Designing an antibody Fv against a Lentisphaerota DUF3846 domain-containing protein

The binder covers a surface of the DUF3846 domain-containing protein from Lentisphaerota where strands, loops and helices meet. Acidic side chains lie here among nonpolar ones, including methionine, leucine and phenylalanine.

Target sequence: MRAIFINAVGRTVEEVQIENKLEAFYEKIGCEMIEVLRIGGNHLAIVDEEGKLRNWEAGFRFPKSEGIAGNALIVCGKRNGDFTDAKAPVELFQLCTTFLDLKKNPLPPPAFGVAFISDMSPEGIEKARAEALRDLEQHR

Starting Fv: VH: QVQLVQSGAEVKKPGASVKVSCKAFGYNVIFRKIHWVRQAPGQGLEWVGWINLIPKMTNYAQKFQGRVTMTRDTSISTAYMELSRLRSDDTAVYYCARLIYGEGGSMIWGQGTMVTVSS VL: DIQMTQSPSSVSASVGDRVTIACRASESGKYYPNWYQQRPGKAPQLLIYADFQLASGVPSRFSGSGSGTDFTLTINSLQPEDFATYYCQQRYGGYITFGGGTKLEIK

The two are predicted to dock like this:
Amino acid sequence: MRAIFINAVGRTVEEVQIENKLEAFYEKIGCEMIEVLRIGGNHLAIVDEEGKLRNWEAGFRFPKSEGIAGNALIVCGKRNGDFTDAKAPVELFQLCTTFLDLKKNPLPPPAFGVAFISDMSPEGIEKARAEALRDLEQHR
Amino acid sequence: QVQLVQSGAEVKKPGASVKVSCKAFGYNVIFRKIHWVRQAPGQGLEWVGWINLIPKMTNYAQKFQGRVTMTRDTSISTAYMELSRLRSDDTAVYYCARLIYGEGGSMIWGQGTMVTVSS
Amino acid sequence: DIQMTQSPSSVSASVGDRVTIACRASESGKYYPNWYQQRPGKAPQLLIYADFQLASGVPSRFSGSGSGTDFTLTINSLQPEDFATYYCQQRYGGYITFGGGTKLEIK
Repeated sequence: MRAIFINAVGRTVEEVQIENKLEAFYEKIGCEMIEVLRIGGNHLAIVDEEGKLRNWEAGFRFPKSEGIAGNALIVCGKRNGDFTDAKAPVELFQLCTTFLDLKKNPLPPPAFGVAFISDMSPEGIEKARAEALRDLEQHR
Repeated sequence: QVQLVQSGAEVKKPGASVKVSCKAFGYNVIFRKIHWVRQAPGQGLEWVGWINLIPKMTNYAQKFQGRVTMTRDTSISTAYMELSRLRSDDTAVYYCARLIYGEGGSMIWGQGTMVTVSS
Repeated sequence: DIQMTQSPSSVSASVGDRVTIACRASESGKYYPNWYQQRPGKAPQLLIYADFQLASGVPSRFSGSGSGTDFTLTINSLQPEDFATYYCQQRYGGYITFGGGTKLEIK
């Protein structure tokens, strides 16, 4: 299965091939329990369910979203509920991922509601990229 | 406020099946993992398994593999646990729970469903 | 599945005593165990989570400690409301295991 791996510790975003099995996800992410977040554009993020409760020093966020502690696998979902290949180019996630130093800026504690809302469609990513570039130019 | 409300008590004969429901109110907590935990009279807590809503994934304790089926209906925010080929030692209170934290360390448990298996 | 061995299975103590409850995992995991209190006829309630944090509303006389495979719940200055059964709970490889429980009784 094609996935996009966000390595918050190594500060990289890479395309990977991974088995569609829970054990493979636990190993790649570095956790004992996974949580699945909807990130728009028919994409899902597989993350450490207890990431905000553990002492992760590294995390990441997408535009207009709260942060995620630890690493993630980005995939797509089928209608039957299974995971399938991530369809987005890895370059879009490389552009839109902001790595976080959680030692310096801890994340807020977990909440019970829908965990995550972002627009990771090609149009949403392009809009967020343009806004980020404008913000960088203004804060140099 | 998040609440989990379970179906009522059941009395079954050995060899039958039981299906317990767990409806979520408040936030859409059903979109996250729901655990099933049972407790026989005078005994400890025993994890049965969990169901994740999207994608639909299940993970069952090895003891229950082949006898338990967990399902859900997202349109009514409800999770189900079905236990087949019931034995007298399946007599227990069955809880659905969100075993991962909300803010301030709060956790959500259903009220429990007593399932009695007797001849 | 991971095994969680909890000891003692029961303890009798007086108000004001210090009580310790041990929990041993058969394997070292990435998460510290949760601890739960269960009063008769009630659903379990969380006491200790994460890196030994107290759940909201839990008195400071409760504390958790440990590392690797060996963990301890401590109750300093036991109160009448602390008579309950206590469970440790681990998450390992997608599975959840409770300890066998420790019944805390007055005397």

Numbering is sequential along each chain. Binder residues are marked heavy-chain or light-chain, and unmarked numbered residues belong to the target. Every structure here, like every gain, loss or neutral effect, is a computational estimate rather than a measurement. Each candidate is made from and compared with the incumbent, the best design so far, initially the starting Fv.

1. What does light-chain p.Tyr31Glu do in CDR-L1? Prediction: It is strongly deleterious. The tyrosine hydrogen-bonds to Asp48 and the backbones of Glu32 and Met33, and packs against these residues, Glu50 and Arg54. Glutamate yields no reliable model of the complex, plausibly because it removes the ring and puts negative charge among acids.

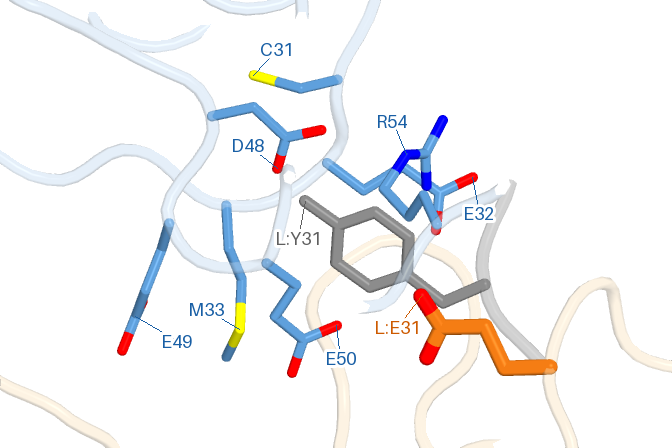
Light-chain p.Tyr31Glu, old side chain gray and new orange, with target residues including Glu32, Met33 and Asp48 in blue. In every panel, a dashed line is a polar contact in that particular model; a bond that most other predictions lack is treated as absent in the text.

2. How does heavy-chain p.Arg98Asn fare in CDR-H3? Prediction: It is expected to hurt. Arginine rests against Phe112, whereas the shorter asparagine keeps no stable contact. The binder shifts, and among other changes heavy-chain Ile100 leaves Glu50 and light-chain Tyr31 stops packing against Met33.

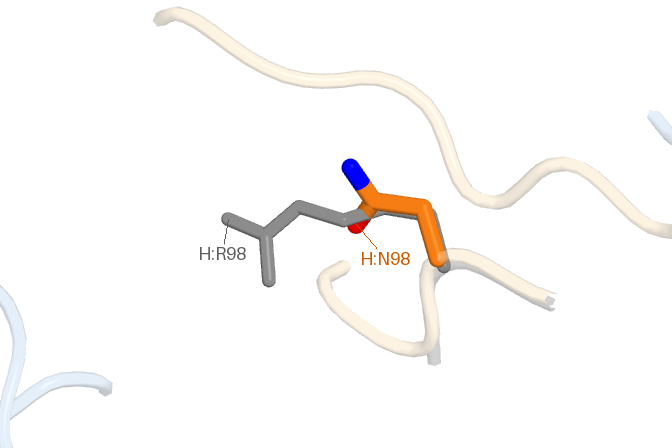
Heavy-chain p.Arg98Asn, with the old binder overlaid on the new pose and no target residue near enough to draw.

3. What about heavy-chain p.Arg98Tyr at the same site? Prediction: A large loss is expected. With tyrosine replacing the arginine that meets Phe112, the binder cannot be placed confidently. Both replacements suggest that arginine's flexible reach or charge matters.

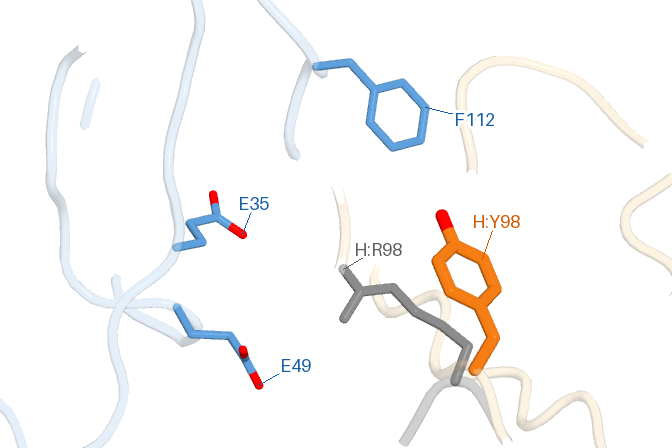
Heavy-chain p.Arg98Tyr with target Glu35, Glu49 and Phe112.

4. What follows from heavy-chain p.His35Leu in CDR-H1? Prediction: Modelled binding is greatly reduced. Histidine only grazes Met33, yet leucine leaves no dependable pose. So faint a contact does not explain the loss; the histidine may support the surrounding loops.

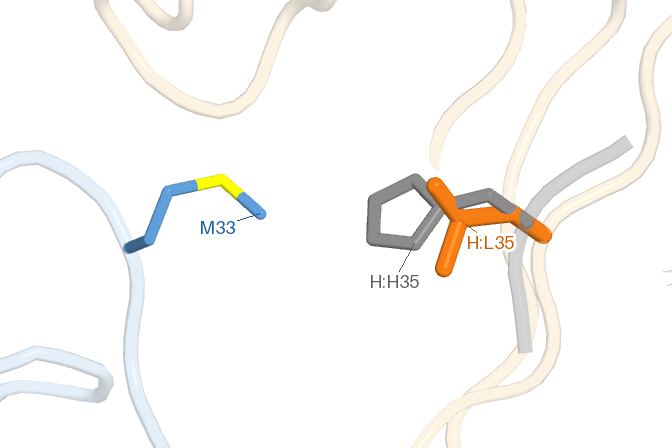
Heavy-chain p.His35Leu with target Met33.

5. How does heavy-chain p.Gly102Gln in CDR-H3 compare? Prediction: It is expected to hurt badly. Glycine brushes Pro110 and Phe112, glutamine only Pro110. The binder moves, separating heavy-chain Ile100 from Glu50 and light-chain Lys30 from Gly30 and Cys31, although light-chain Arg91 gains packing against Glu50. The loop may need glycine's small size or flexibility.

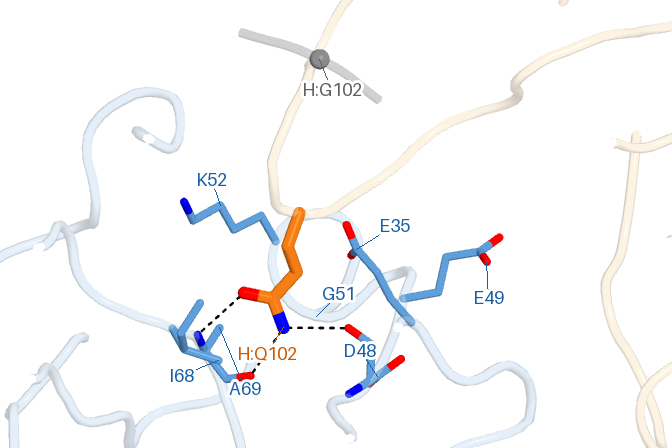
Heavy-chain p.Gly102Gln, with the old binder overlaid on the new pose, and target Glu35, Asp48 and Glu49.

6. What is the effect of light-chain p.Ala50Asp in CDR-L2? Prediction: It is highly deleterious. Alanine sits against Leu53, and aspartate gives no credible complex. Pressing a charge against that nonpolar side chain is probably costly.

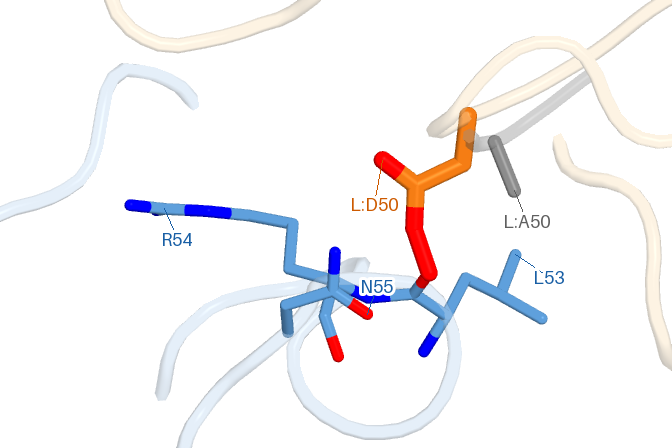
Light-chain p.Ala50Asp with target Leu53, Arg54 and Asn55.

7. What happens with heavy-chain p.Met57Val in CDR-H2? Prediction: Computed binding falls sharply. Methionine packs against Leu22, while the valine candidate has no trustworthy pose. A short, branched side chain may be unable to reach that helix.

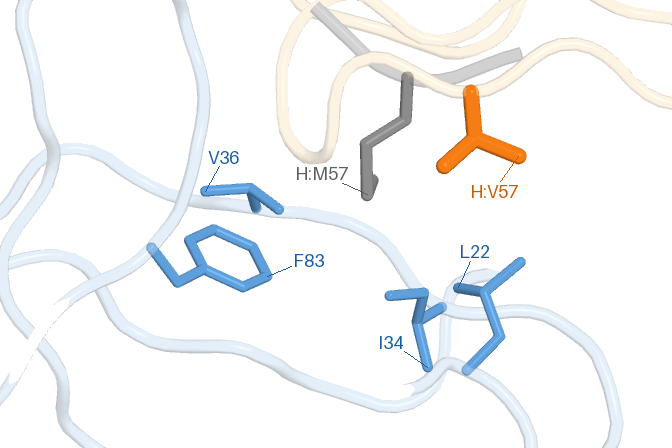
Heavy-chain p.Met57Val with target Leu22, Ile34, Val36 and Phe83.

8. How does light-chain p.Tyr31Ser fare in CDR-L1? Prediction: It brings a large predicted loss. The pose shifts, and of tyrosine's network only the packing against Arg54 survives. Since uncharged serine also does poorly, repulsion is unlikely to be the whole story for glutamate: the ring and its far-reaching hydroxyl appear important.

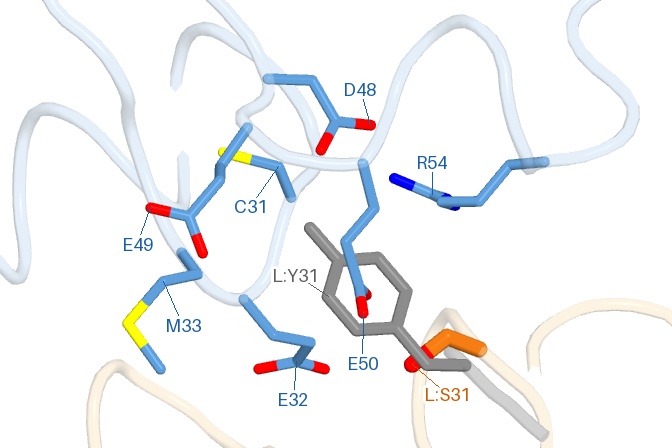
Light-chain p.Tyr31Ser with target Glu32, Met33, Asp48 and Arg54.

9. What does light-chain p.Gly93Lys do in CDR-L3? Prediction: It is beneficial, and this candidate becomes the incumbent. Lysine keeps glycine's backbone hydrogen bond to Glu32. No new contact accounts for the gain, though a positive charge may suit this acidic neighbourhood.

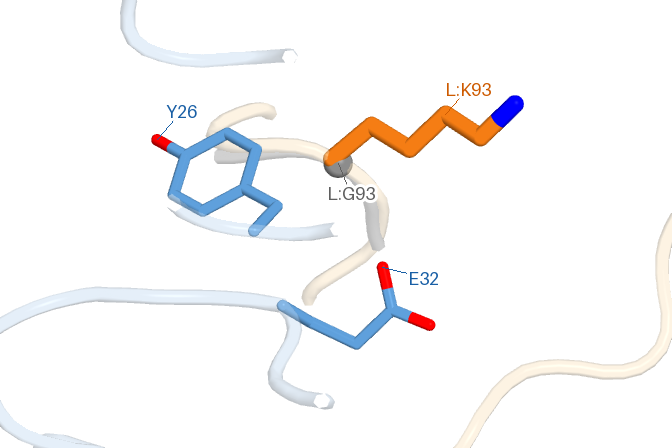
Light-chain p.Gly93Lys with target Tyr26 and Glu32.

10. What comes of light-chain p.Asp51Met in CDR-L2? Prediction: Modelled binding is much reduced. Aspartate lightly touches Leu53, Arg54 and Asn55, whereas methionine holds no lasting contact. Light-chain Lys30 exchanges a salt bridge with Glu32 for a backbone hydrogen bond to Arg54, and new heavy-chain packing against Val36 and Phe112 does not compensate. The aspartate may help position the neighbouring loop.

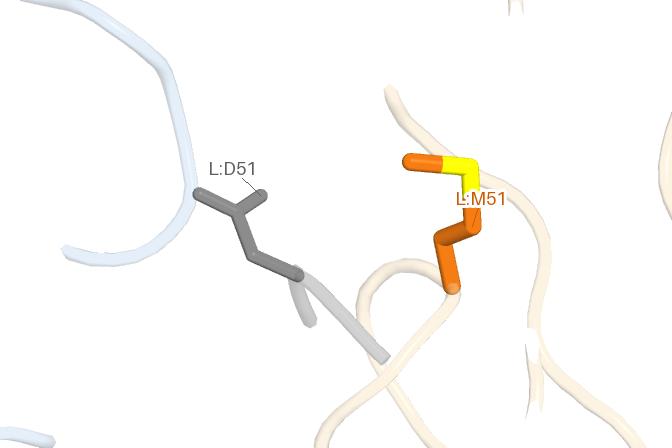
Light-chain p.Asp51Met, with the old binder overlaid on the new pose and no target residue within drawing range.

11. How does light-chain p.Arg91His in CDR-L3 compare? Prediction: It is expected to hurt severely. Arginine lies against Met33 and forms a salt bridge with Glu50; with histidine, placement of the binder is uncertain. Shorter and mostly uncharged, histidine probably cannot do both jobs.

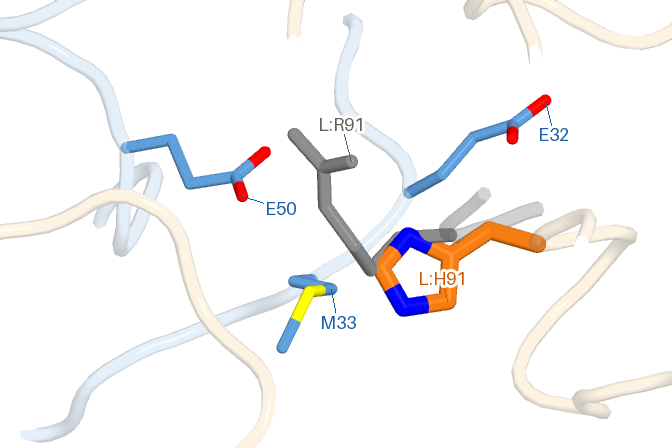
Light-chain p.Arg91His with target Glu32, Met33 and Glu50.

12. What follows from heavy-chain p.Arg32Met in CDR-H1? Prediction: It is deleterious. A salt bridge with Glu35 gives way to packing against Phe112. CDR-H2 gains contacts with Met33, Ile34 and Val36, while heavy-chain Lys56 loses its packing against Gly81. The charge pair seems worth more than the added nonpolar contact.

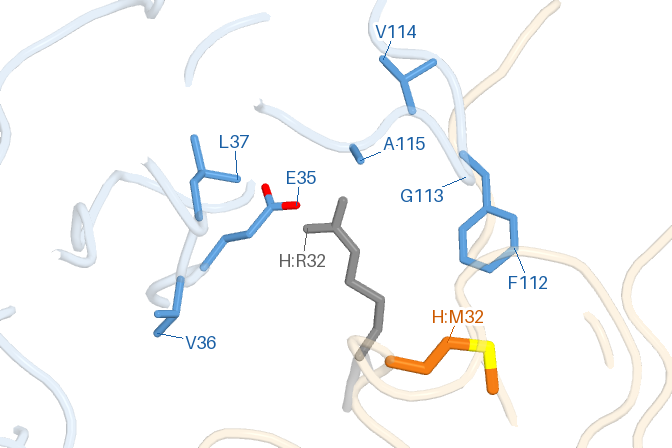
Heavy-chain p.Arg32Met with target Glu35, Val36 and Phe112.

13. What happens with heavy-chain p.Ile54Val in CDR-H2? Prediction: Computed binding is reduced. Isoleucine skims Val36, Arg38, Leu44 and Phe83, while valine skims Val36, Leu44 and Gly81. The extra carbon may fill this patch better, but such light contacts leave the cause unclear.

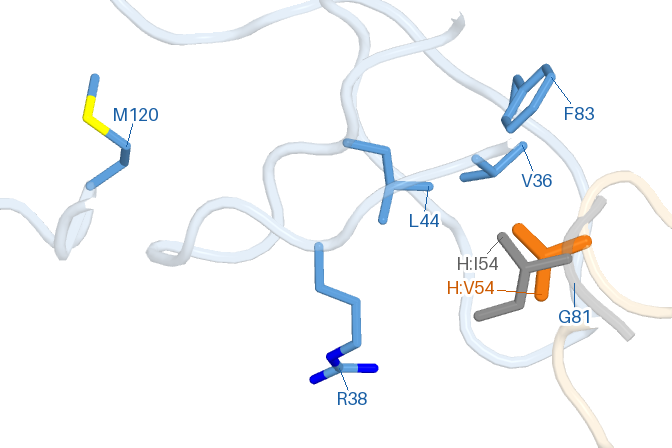
Heavy-chain p.Ile54Val with target Val36, Arg38, Leu44 and Phe83.

14. What about heavy-chain p.Ile108Val in CDR-H3? Prediction: It is roughly neutral, and the incumbent stays. Neither side chain steadily engages the target. Heavy-chain Phe31 gains contact with Arg38, and heavy-chain Arg98 with Phe112, without evident benefit.

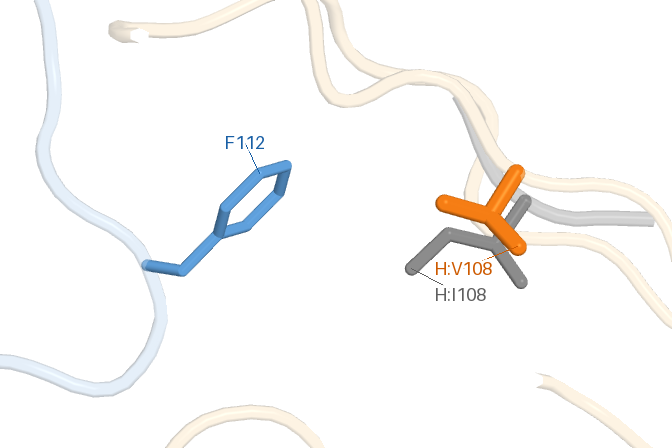
Heavy-chain p.Ile108Val with target Phe112.

15. What is the effect of heavy-chain p.Lys33Ser in CDR-H1? Prediction: A large loss is expected. Lysine hydrogen-bonds to the Ile34 backbone and forms a salt bridge with Glu49; serine offers only a hydrogen bond to Glu49. Heavy-chain Trp50 also moves from Leu22 to Met33 and Ile34, and light-chain Tyr31 loses packing against Asp48. Both length and charge probably matter.

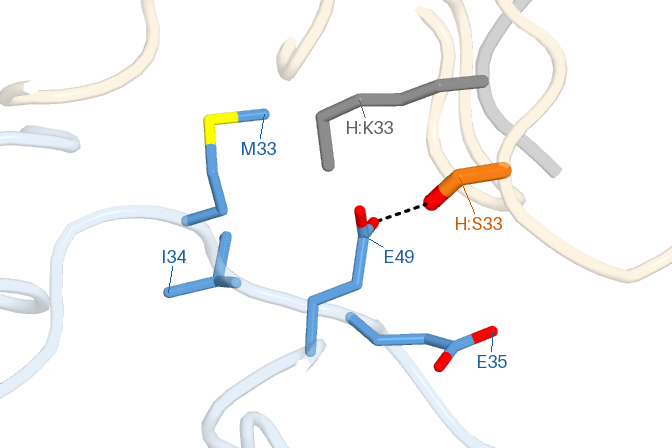
Heavy-chain p.Lys33Ser with target Ile34 and Glu49.

16. How does heavy-chain p.Val29Ile fare in CDR-H1? Prediction: Modelled binding is essentially unchanged, so the edit is not kept. Neither residue makes a persistent target contact, which may be why the extra bulk is tolerated.

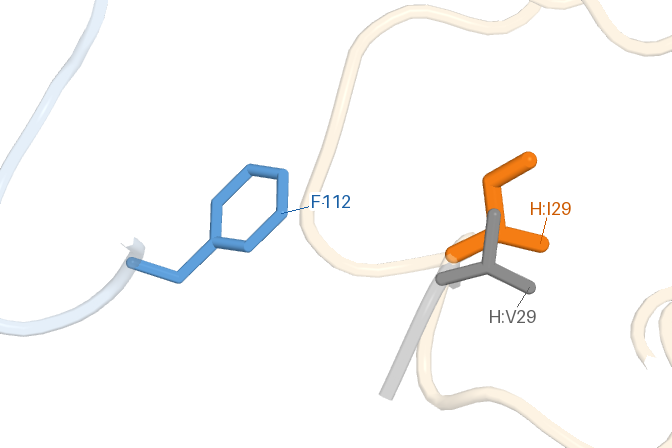
Heavy-chain p.Val29Ile with target Phe112.

17. What comes of light-chain p.Gly29Ser in CDR-L1? Prediction: It is expected to help, and this candidate becomes the incumbent. Glycine and serine both merely brush Glu32, so the contacts do not explain the gain. Serine might steady the loop.

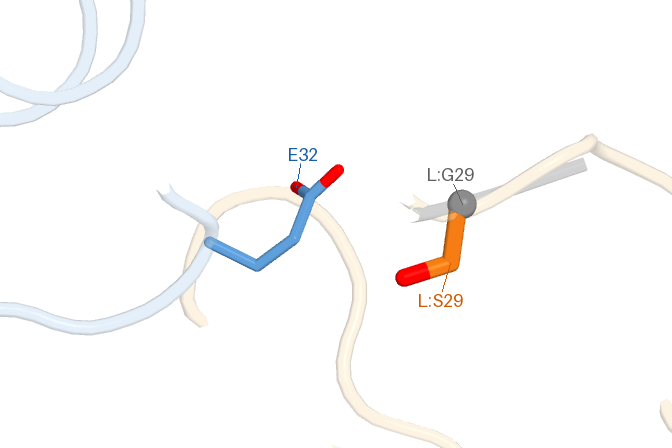
Light-chain p.Gly29Ser with target Glu32.

The best design carries light-chain p.Gly93Lys and p.Gly29Ser. It is predicted to bind better than the starting Fv, with a confidently modelled interface.

Final Fv: VH: QVQLVQSGAEVKKPGASVKVSCKAFGYNVIFRKIHWVRQAPGQGLEWVGWINLIPKMTNYAQKFQGRVTMTRDTSISTAYMELSRLRSDDTAVYYCARLIYGEGGSMIWGQGTMVTVSS VL: DIQMTQSPSSVSASVGDRVTIACRASESSKYYPNWYQQRPGKAPQLLIYADFQLASGVPSRFSGSGSGTDFTLTINSLQPEDFATYYCQQRYKGYITFGGGTKLEIK

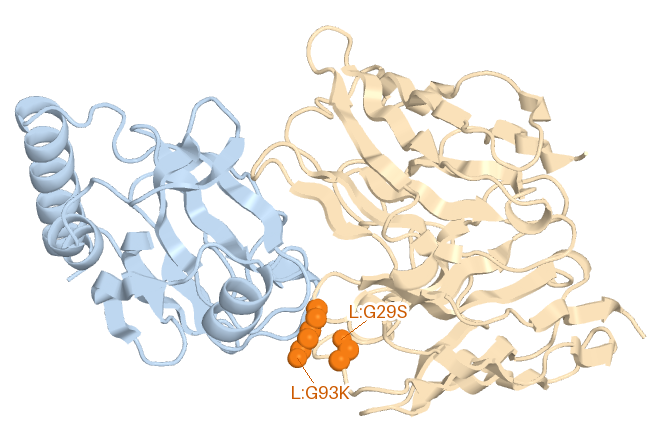
The final complex, target pale blue and binder pale orange, with side chains that differ from the start as orange spheres.

What does this target want from a binder? The predictions favor long, positively charged side chains facing its acids: heavy-chain Arg32 at Glu35, heavy-chain Lys33 at Glu49 and light-chain Arg91 at Glu50. They also favor light-chain Tyr31, which combines aromatic packing with hydrogen bonds across Glu32, Met33 and Asp48. Near Glu32, light-chain Ser29 and light-chain Lys93 are preferred to glycine, and in the final model that lysine also rests against Tyr26.

On the nonpolar patches, the favored residues are the long heavy-chain Met57 at Leu22, the small light-chain Ala50 at Leu53 and heavy-chain Ile54 at Val36. Heavy-chain His35, heavy-chain Arg98, heavy-chain Gly102 and light-chain Asp51 look worth keeping despite their modest contacts. The predictions argue against adding acids beside Asp48 or Leu53, trading a salt bridge for nonpolar packing, shortening side chains that reach the target, and assuming that a lightly touching position is free to change.